Biochemist: The target is the flagellar protein FliT from Ligilactobacillus agilis: MDEQQAVKVILASLAAFDGSAQMALEIVNQLEPLFAQLQTKPPKLSEAELRQLEAGYNHLLAVLAAERRKLSKQLSELSGPRQKRIVNAYSKHLKSSMKMTF

The starting design is an 88-residue minibinder: MSETLSEIRERVRYKSRPEILEIAREARDIQRERYRQLSEELRAELADLGLTEEERAIIERLYFIDIIEAEAAFLNLIIAALGREDDQ

A model of the two together, with the target as the first chain:
Amino acid sequence: MDEQQAVKVILASLAAFDGSAQMALEIVNQLEPLFAQLQTKPPKLSEAELRQLEAGYNHLLAVLAAERRKLSKQLSELSGPRQKRIVNAYSKHLKSSMKMTF
Amino acid sequence: MSETLSEIRERVRYKSRPEILEIAREARDIQRERYRQLSEELRAELADLGLTEEERAIIERLYFIDIIEAEAAFLNLIIAALGREDDQ
Repeated sequence: MDEQQAVKVILASLAAFDGSAQMALEIVNQLEPLFAQLQTKPPKLSEAELRQLEAGYNHLLAVLAAERRKLSKQLSELSGPRQKRIVNAYSKHLKSSMKMTF
Repeated sequence: MSETLSEIRERVRYKSRPEILEIAREARDIQRERYRQLSEELRAELADLGLTEEERAIIERLYFIDIIEAEAAFLNLIIAALGREDDQ
């Protein structure tokens, strides 16, 4: 697949997004290898294409952030010392992986 | 917490398009392998805790979302680079 076709697939997927958290996760998984392809051979994009890409991608992230807040609330409603151990184990691994270095 | 697109654009404000793309490629490859290793360690620790099916479903979905959010900075770098001219 050439880089112009990869952009078309990305934009089509973002345009088809229905706003659900499940579809957001599916789209990000689908798009990941296409973005990796664009790193190797970057296409020329119109300003309209760039705006569509930015807006669609930011919309996906906003939906995922809302889903994260919902799940975090559900986890906090599971009570007791076990919930604390789960959260501590989870946070330990996430802290070491969350920062981008460059 | 993942950086926003605006924050990423500020960090690479004076870098050229090829420089941004190279940073994104190198950092993403390293971070993906690191996340894979940490994911396996987390799964092992959670197995020792004896999660219920409900707890497991919540944690697995949170973890997946957090990985996507951590990788969002790399994708935001790619988007920022695609908005730059080749010779900048």

How does it sit?

Structural biologist: Mostly through its second and third helices. The third lays hydrophobic side chains along the target's Leu25, Val28, Phe35, Tyr57 and Leu71, while the second reaches the target's Glu32 and His93. Every structure, and every gain, loss or tie we discuss, is a computed estimate rather than a measurement. Each trial modifies the template, meaning the best design so far.

Biochemist: The first trial swaps Ala24 to Leu and Leu42 to Asp. Ala24 grazes the target's Gln39, and Leu42 rests against its Ala89, Tyr90 and His93. Is predicted binding lost?

Structural biologist: No, it's preserved, and the template stays. Leu24 still only grazes Gln39. Asp42 trades its packing for a hydrogen bond to His93, perhaps an even exchange.

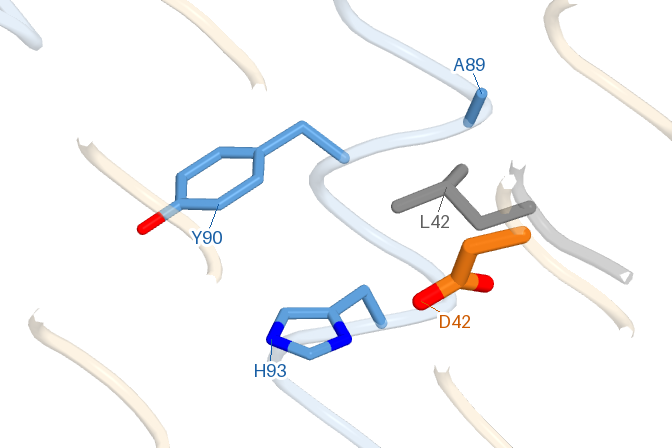
Leu42 to Asp near the target's Ala89, Tyr90 and His93, with the old side chain gray, the new one orange and target residues blue. Only one of the repeated predictions is pictured each time, with dashes for its possible hydrogen bonds; the discussion ignores those that don't recur across predictions.

Biochemist: Next is Leu75 to Val, where the leucine contacts the target's Phe35 and Tyr57. Is modelled binding stronger or weaker?

Structural biologist: Stronger, so this becomes the template. Valine keeps both aromatic partners, and the binder's Ala72 now meets Tyr57 too. The helix may settle differently, though the contacts don't clearly explain the gain.

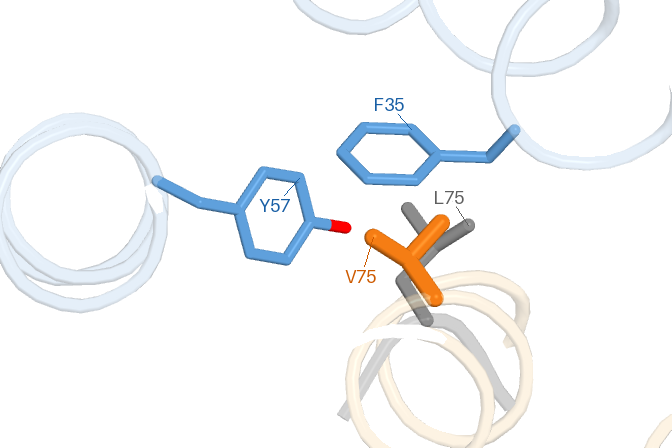
Leu75 to Val beside the target's Phe35 and Tyr57.

Biochemist: Arg9 forms a salt bridge with the target's Glu54. Does Arg9 to Tyr improve the predicted fit?

Structural biologist: No, computed binding is essentially unchanged, and the swap is left behind. Tyrosine hydrogen-bonds to Glu54 instead, suggesting that the charge pair is dispensable.

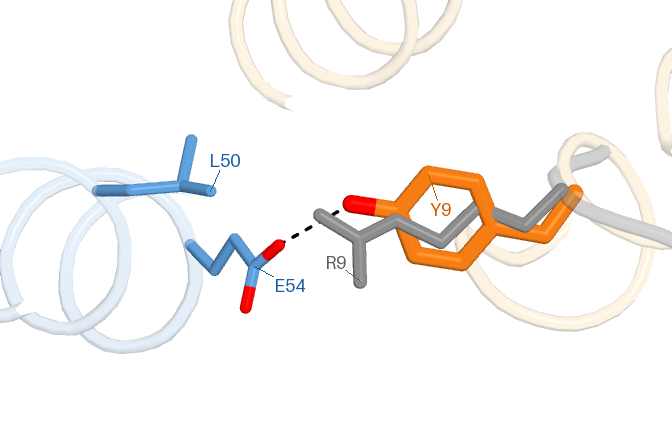
Arg9 to Tyr beside the target's Leu50 and Glu54.

Biochemist: Now Val75 to Gln with Asn76 to Leu. Both old residues touch the target's Tyr57, and Val75 also its Phe35. What happens to predicted affinity?

Structural biologist: It rises, and both swaps enter the template. Gln75 keeps the aromatic contacts and adds hydrogen bonds to the target's Tyr57 and Val28 backbone, while Leu76 lies against Tyr57. A satisfied amide and a greasier neighbor could each help, so neither gets sole credit.

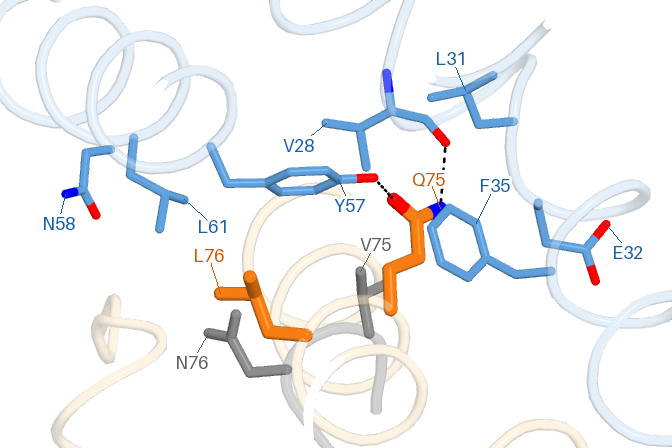
Val75 to Gln and Asn76 to Leu among the target's Val28, Phe35, Tyr57 and Leu61.

Biochemist: Take Gln31 to Tyr with Gln75 to Glu. Gln31 brushes the target's Ser97 and Met100, and Gln75 has the contacts you just described. Which way does computed binding move?

Structural biologist: Downward, so neither is kept. Tyr31 packs against Met100. Glu75 stays between the aromatic rings but loses both hydrogen bonds. Its carboxylate cannot donate to a backbone carbonyl and is costly to bury, which may explain the drop.

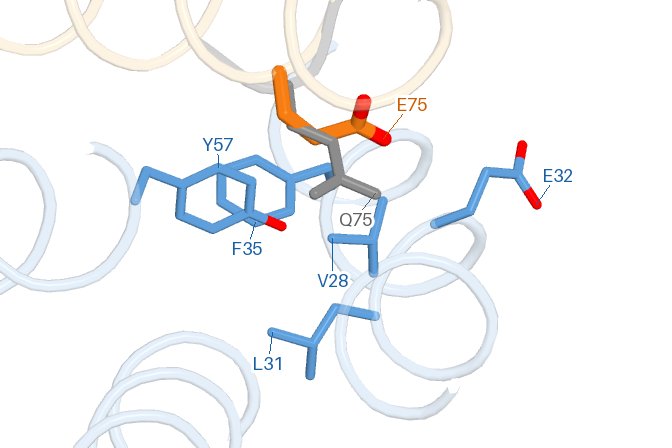
Gln75 to Glu among the target's Val28, Phe35 and Tyr57.

Biochemist: Is there any predicted benefit from Ile58 to Arg with Gln75 to Asp? Ile58 lies against the target's Leu71, Gln74 and Leu75, and Gln75 starts from the same contacts.

Structural biologist: None; the pair is a liability and is dropped. Arg58 hydrogen-bonds to Gln74 but leaves both leucines. Asp75 keeps the bond to Tyr57 and loses the one to Val28. Both put charge into hydrophobic surroundings, so either could be responsible.

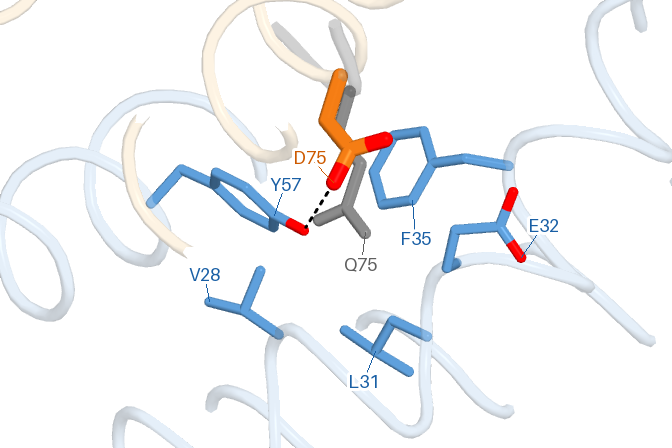
Gln75 to Asp among the target's Val28, Phe35 and Tyr57.

Biochemist: Then Leu21 to Ile and Leu82 to Val. Leu21 touches the target's Pro42 and bonds through its backbone to Gln39. Leu82 contacts the target's Leu38, Pro42, Pro43 and Leu45, with a backbone bond to Leu45. Does modelled binding suffer?

Structural biologist: No, it holds, and the template stands. Ile21 rests on Gln39, and Val82 keeps just the prolines. Apparently this end tolerates some lost packing.

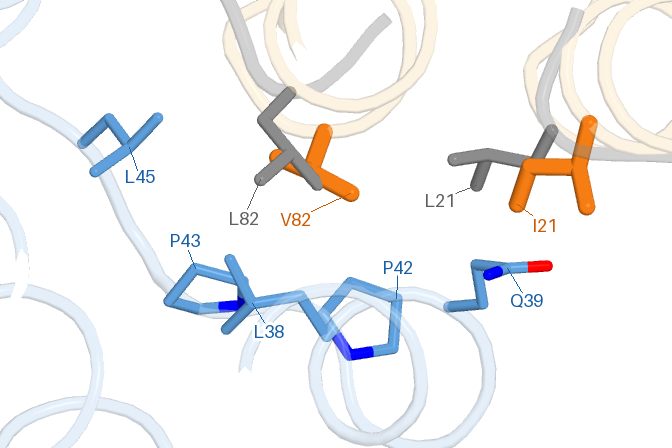
Leu82 to Val and Leu21 to Ile near the target's Gln39, Pro42, Pro43 and Leu45.

Biochemist: What about Glu3 to Ile with Leu82 to Trp? Glu3 skims the target's Leu61, and Leu82 is in that same pocket. Stronger or weaker in the prediction?

Structural biologist: Weaker, so both are discarded. Ile3 finds the target's Met100. Trp82 keeps leucine's packing partners and adds the target's Ile10, Phe35 and Leu53. The large ring may crowd the pocket; more contact need not mean a better fit.

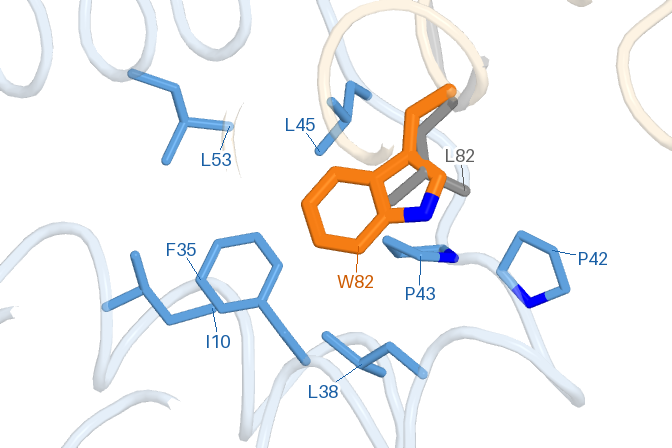
Leu82 to Trp among the target's Ile10, Phe35, Leu38, Leu45 and Leu53.

Biochemist: Here Leu42 sits against the target's Tyr90 and His93, and Glu69 pairs with its Arg68. Do Leu42 to Phe and Glu69 to Ala improve complementarity?

Structural biologist: No, predicted binding worsens, and we keep the template. Phe42 finds no new partners, and Ala69 has no lasting contact. The missing salt bridge is a plausible cause, but so is the bulkier ring.

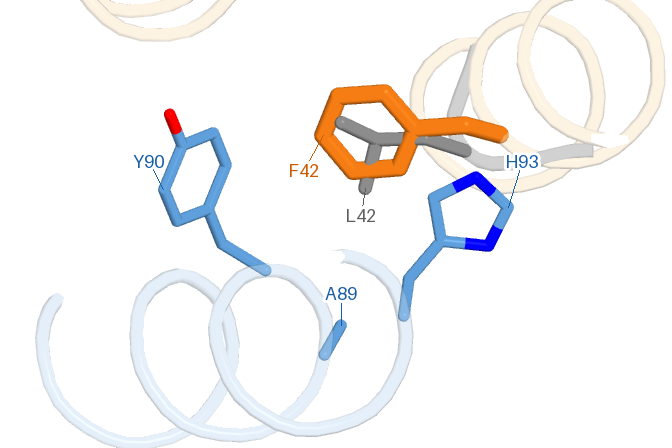
Leu42 to Phe near the target's Ala89, Tyr90 and His93.

Biochemist: What does Ile58 to Leu do to expected affinity, given isoleucine's contacts with the target's Leu71, Gln74 and Leu75?

Structural biologist: Nothing meaningful, so Ile58 stays. Leucine meets the same residues, suggesting that this patch accepts either branching pattern.

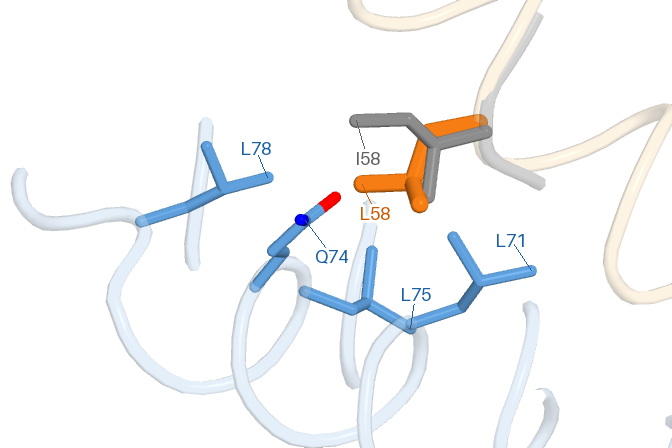
Ile58 to Leu beside the target's Leu71, Gln74 and Leu75.

Biochemist: And Glu3 to Met alone, replacing that faint touch on the target's Leu61? Where does computed binding go?

Structural biologist: It stays flat, and the swap isn't adopted. Met3 reaches the target's terminal Phe102, but a contact between probably mobile chain ends may be worth little.

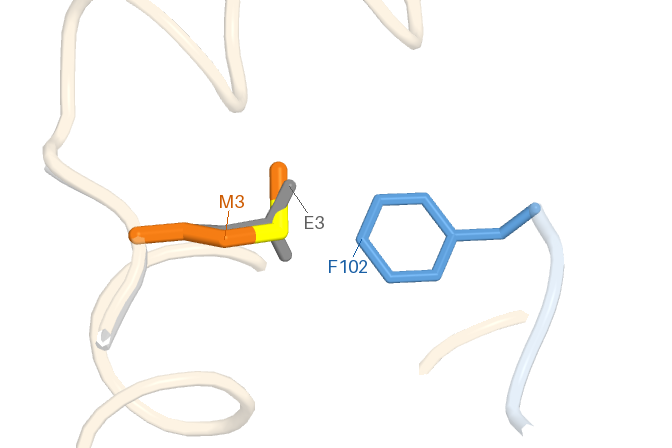
Glu3 to Met beside the target's Phe102.

Biochemist: Consider Leu38 to Tyr with Glu85 to Gln. Leu38 touches the target's Ser96 and Ser97 and makes a backbone bond to His93, while Glu85 pairs with the target's Lys44. Any predicted benefit?

Structural biologist: No benefit, no harm, and no new template. Tyr38 keeps the serines without the backbone bond, and Gln85 loses the salt bridge. That pairing joins two loops and is probably exposed, where water weakens such attractions.

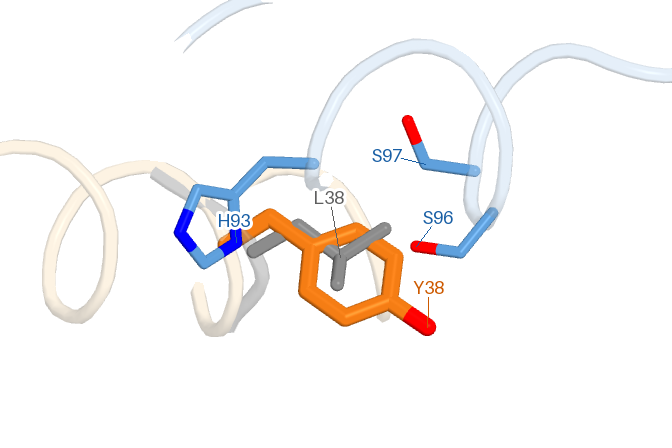
Leu38 to Tyr near the target's His93, Ser96 and Ser97.

Biochemist: Next come Glu55 to Asp and Ile78 to His. Glu55 touches the target's Leu75, hydrogen-bonds to Ser79 and pairs with Arg82. Ile78 lies against the target's Phe35 and Gln39. Is binding predicted to be lost?

Structural biologist: Yes, it declines sharply, and both are dropped. Asp55 retains only the salt bridge. His78 keeps its neighbors, adds the target's Leu38 and bonds to the Phe35 backbone. A polar ring may suit this greasy site poorly, although the trial doesn't separate the swaps.

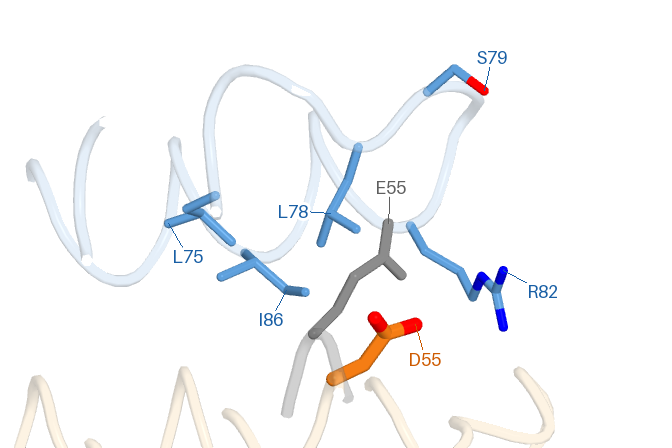
Glu55 to Asp near the target's Leu75, Ser79 and Arg82.

Biochemist: Now Leu21 to Val with Arg61 to Phe. Leu21 again meets the target's Gln39 and Pro42. Arg61 hydrogen-bonds to the target's Gln22, pairs with Glu67 and leans on Leu71. Is modelled binding stronger or weaker?

Structural biologist: Much weaker, so the template remains. Val21 only packs against Gln39. Phe61 touches the target's Leu25, Glu67 and Leu71 but forms neither polar bond. Since the similar Ile21 is tolerated in another pair, I suspect the loss of arginine.

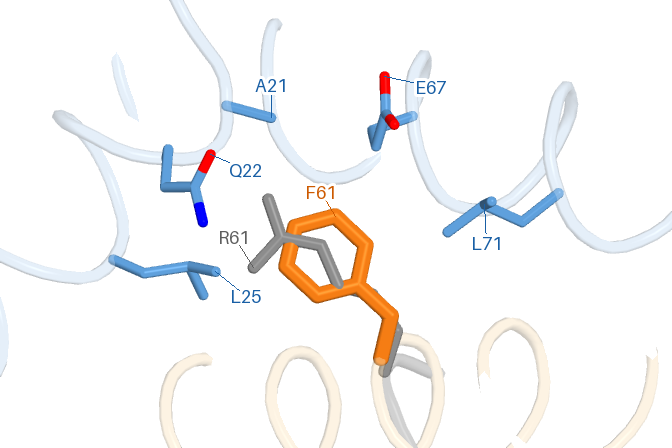
Arg61 to Phe among the target's Gln22, Leu25, Glu67 and Leu71.

Biochemist: Does Glu55 to Phe, replacing those contacts with the target's Leu75, Ser79 and Arg82, improve the predicted fit?

Structural biologist: No, computed binding is about the same, and Glu55 stays. The ring spreads over the target's Leu75, Leu78, Ser79 and Gln83, perhaps offsetting the lost polar bonds. That tolerance points toward His78 in the earlier drop, without proving it.

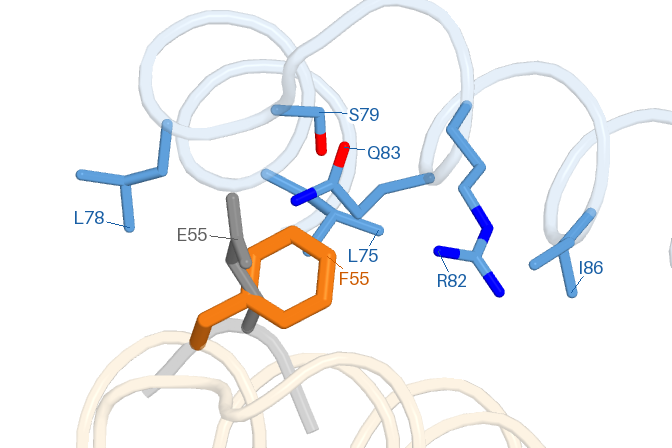
Glu55 to Phe among the target's Leu75, Leu78, Ser79 and Gln83.

Biochemist: Leu51 contacts the target's Ile86, and Phe64 its Leu25. What do Leu51 to Ala and Phe64 to Tyr do to predicted affinity?

Structural biologist: They raise it, and both join the template. Each keeps its partner, while the binder's Leu46 gains Ile86 and its Gly50 backbone bonds to the target's Arg82. A smaller residue may let that loop settle closer, but Tyr64 could also contribute.

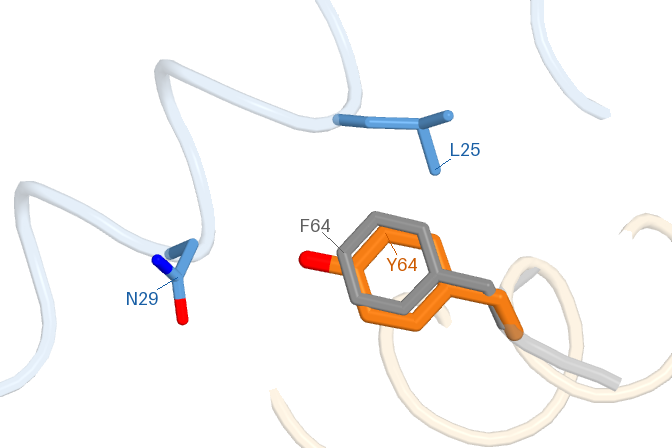
Phe64 to Tyr beside the target's Leu25 and Asn29.

Biochemist: Which design comes out best overall?

Structural biologist: That one, carrying Leu51 to Ala, Phe64 to Tyr, Leu75 to Gln and Asn76 to Leu. It is predicted to bind far better than the start, with a confidently modelled interface: MSETLSEIRERVRYKSRPEILEIAREARDIQRERYRQLSEELRAELADLGATEEERAIIERLYYIDIIEAEAAFQLLIIAALGREDDQ

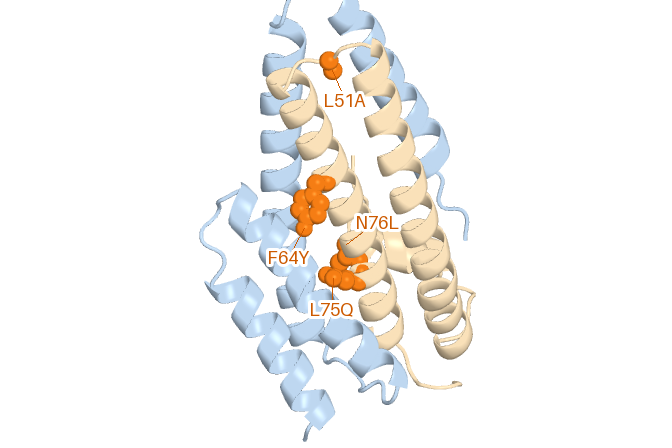
The final complex, with the target pale blue, the binder pale orange and side chains that differ from the start as orange spheres.

Biochemist: So what does this target want from a binder?

Structural biologist: The predictions favor a largely hydrophobic third helix with well-placed polar anchors. The binder's Leu76, Ile78 and Ile79 cover the patch around the target's Phe35 and Tyr57, with neutral Gln75 hydrogen-bonding among them. Binder position 58 suits isoleucine or leucine, 82 a modest aliphatic side chain, and 51 and 64 do well with alanine and tyrosine together. Keep Arg61 facing the target's Gln22 and Glu67, and probably Glu69 facing its Arg68. Binder positions 3, 9, 38, 55 and 85 look more forgiving.

The predictions argue against an acid at 75, histidine at 78, phenylalanine at 61 and tryptophan at 82, though each of those warnings rests on paired swaps.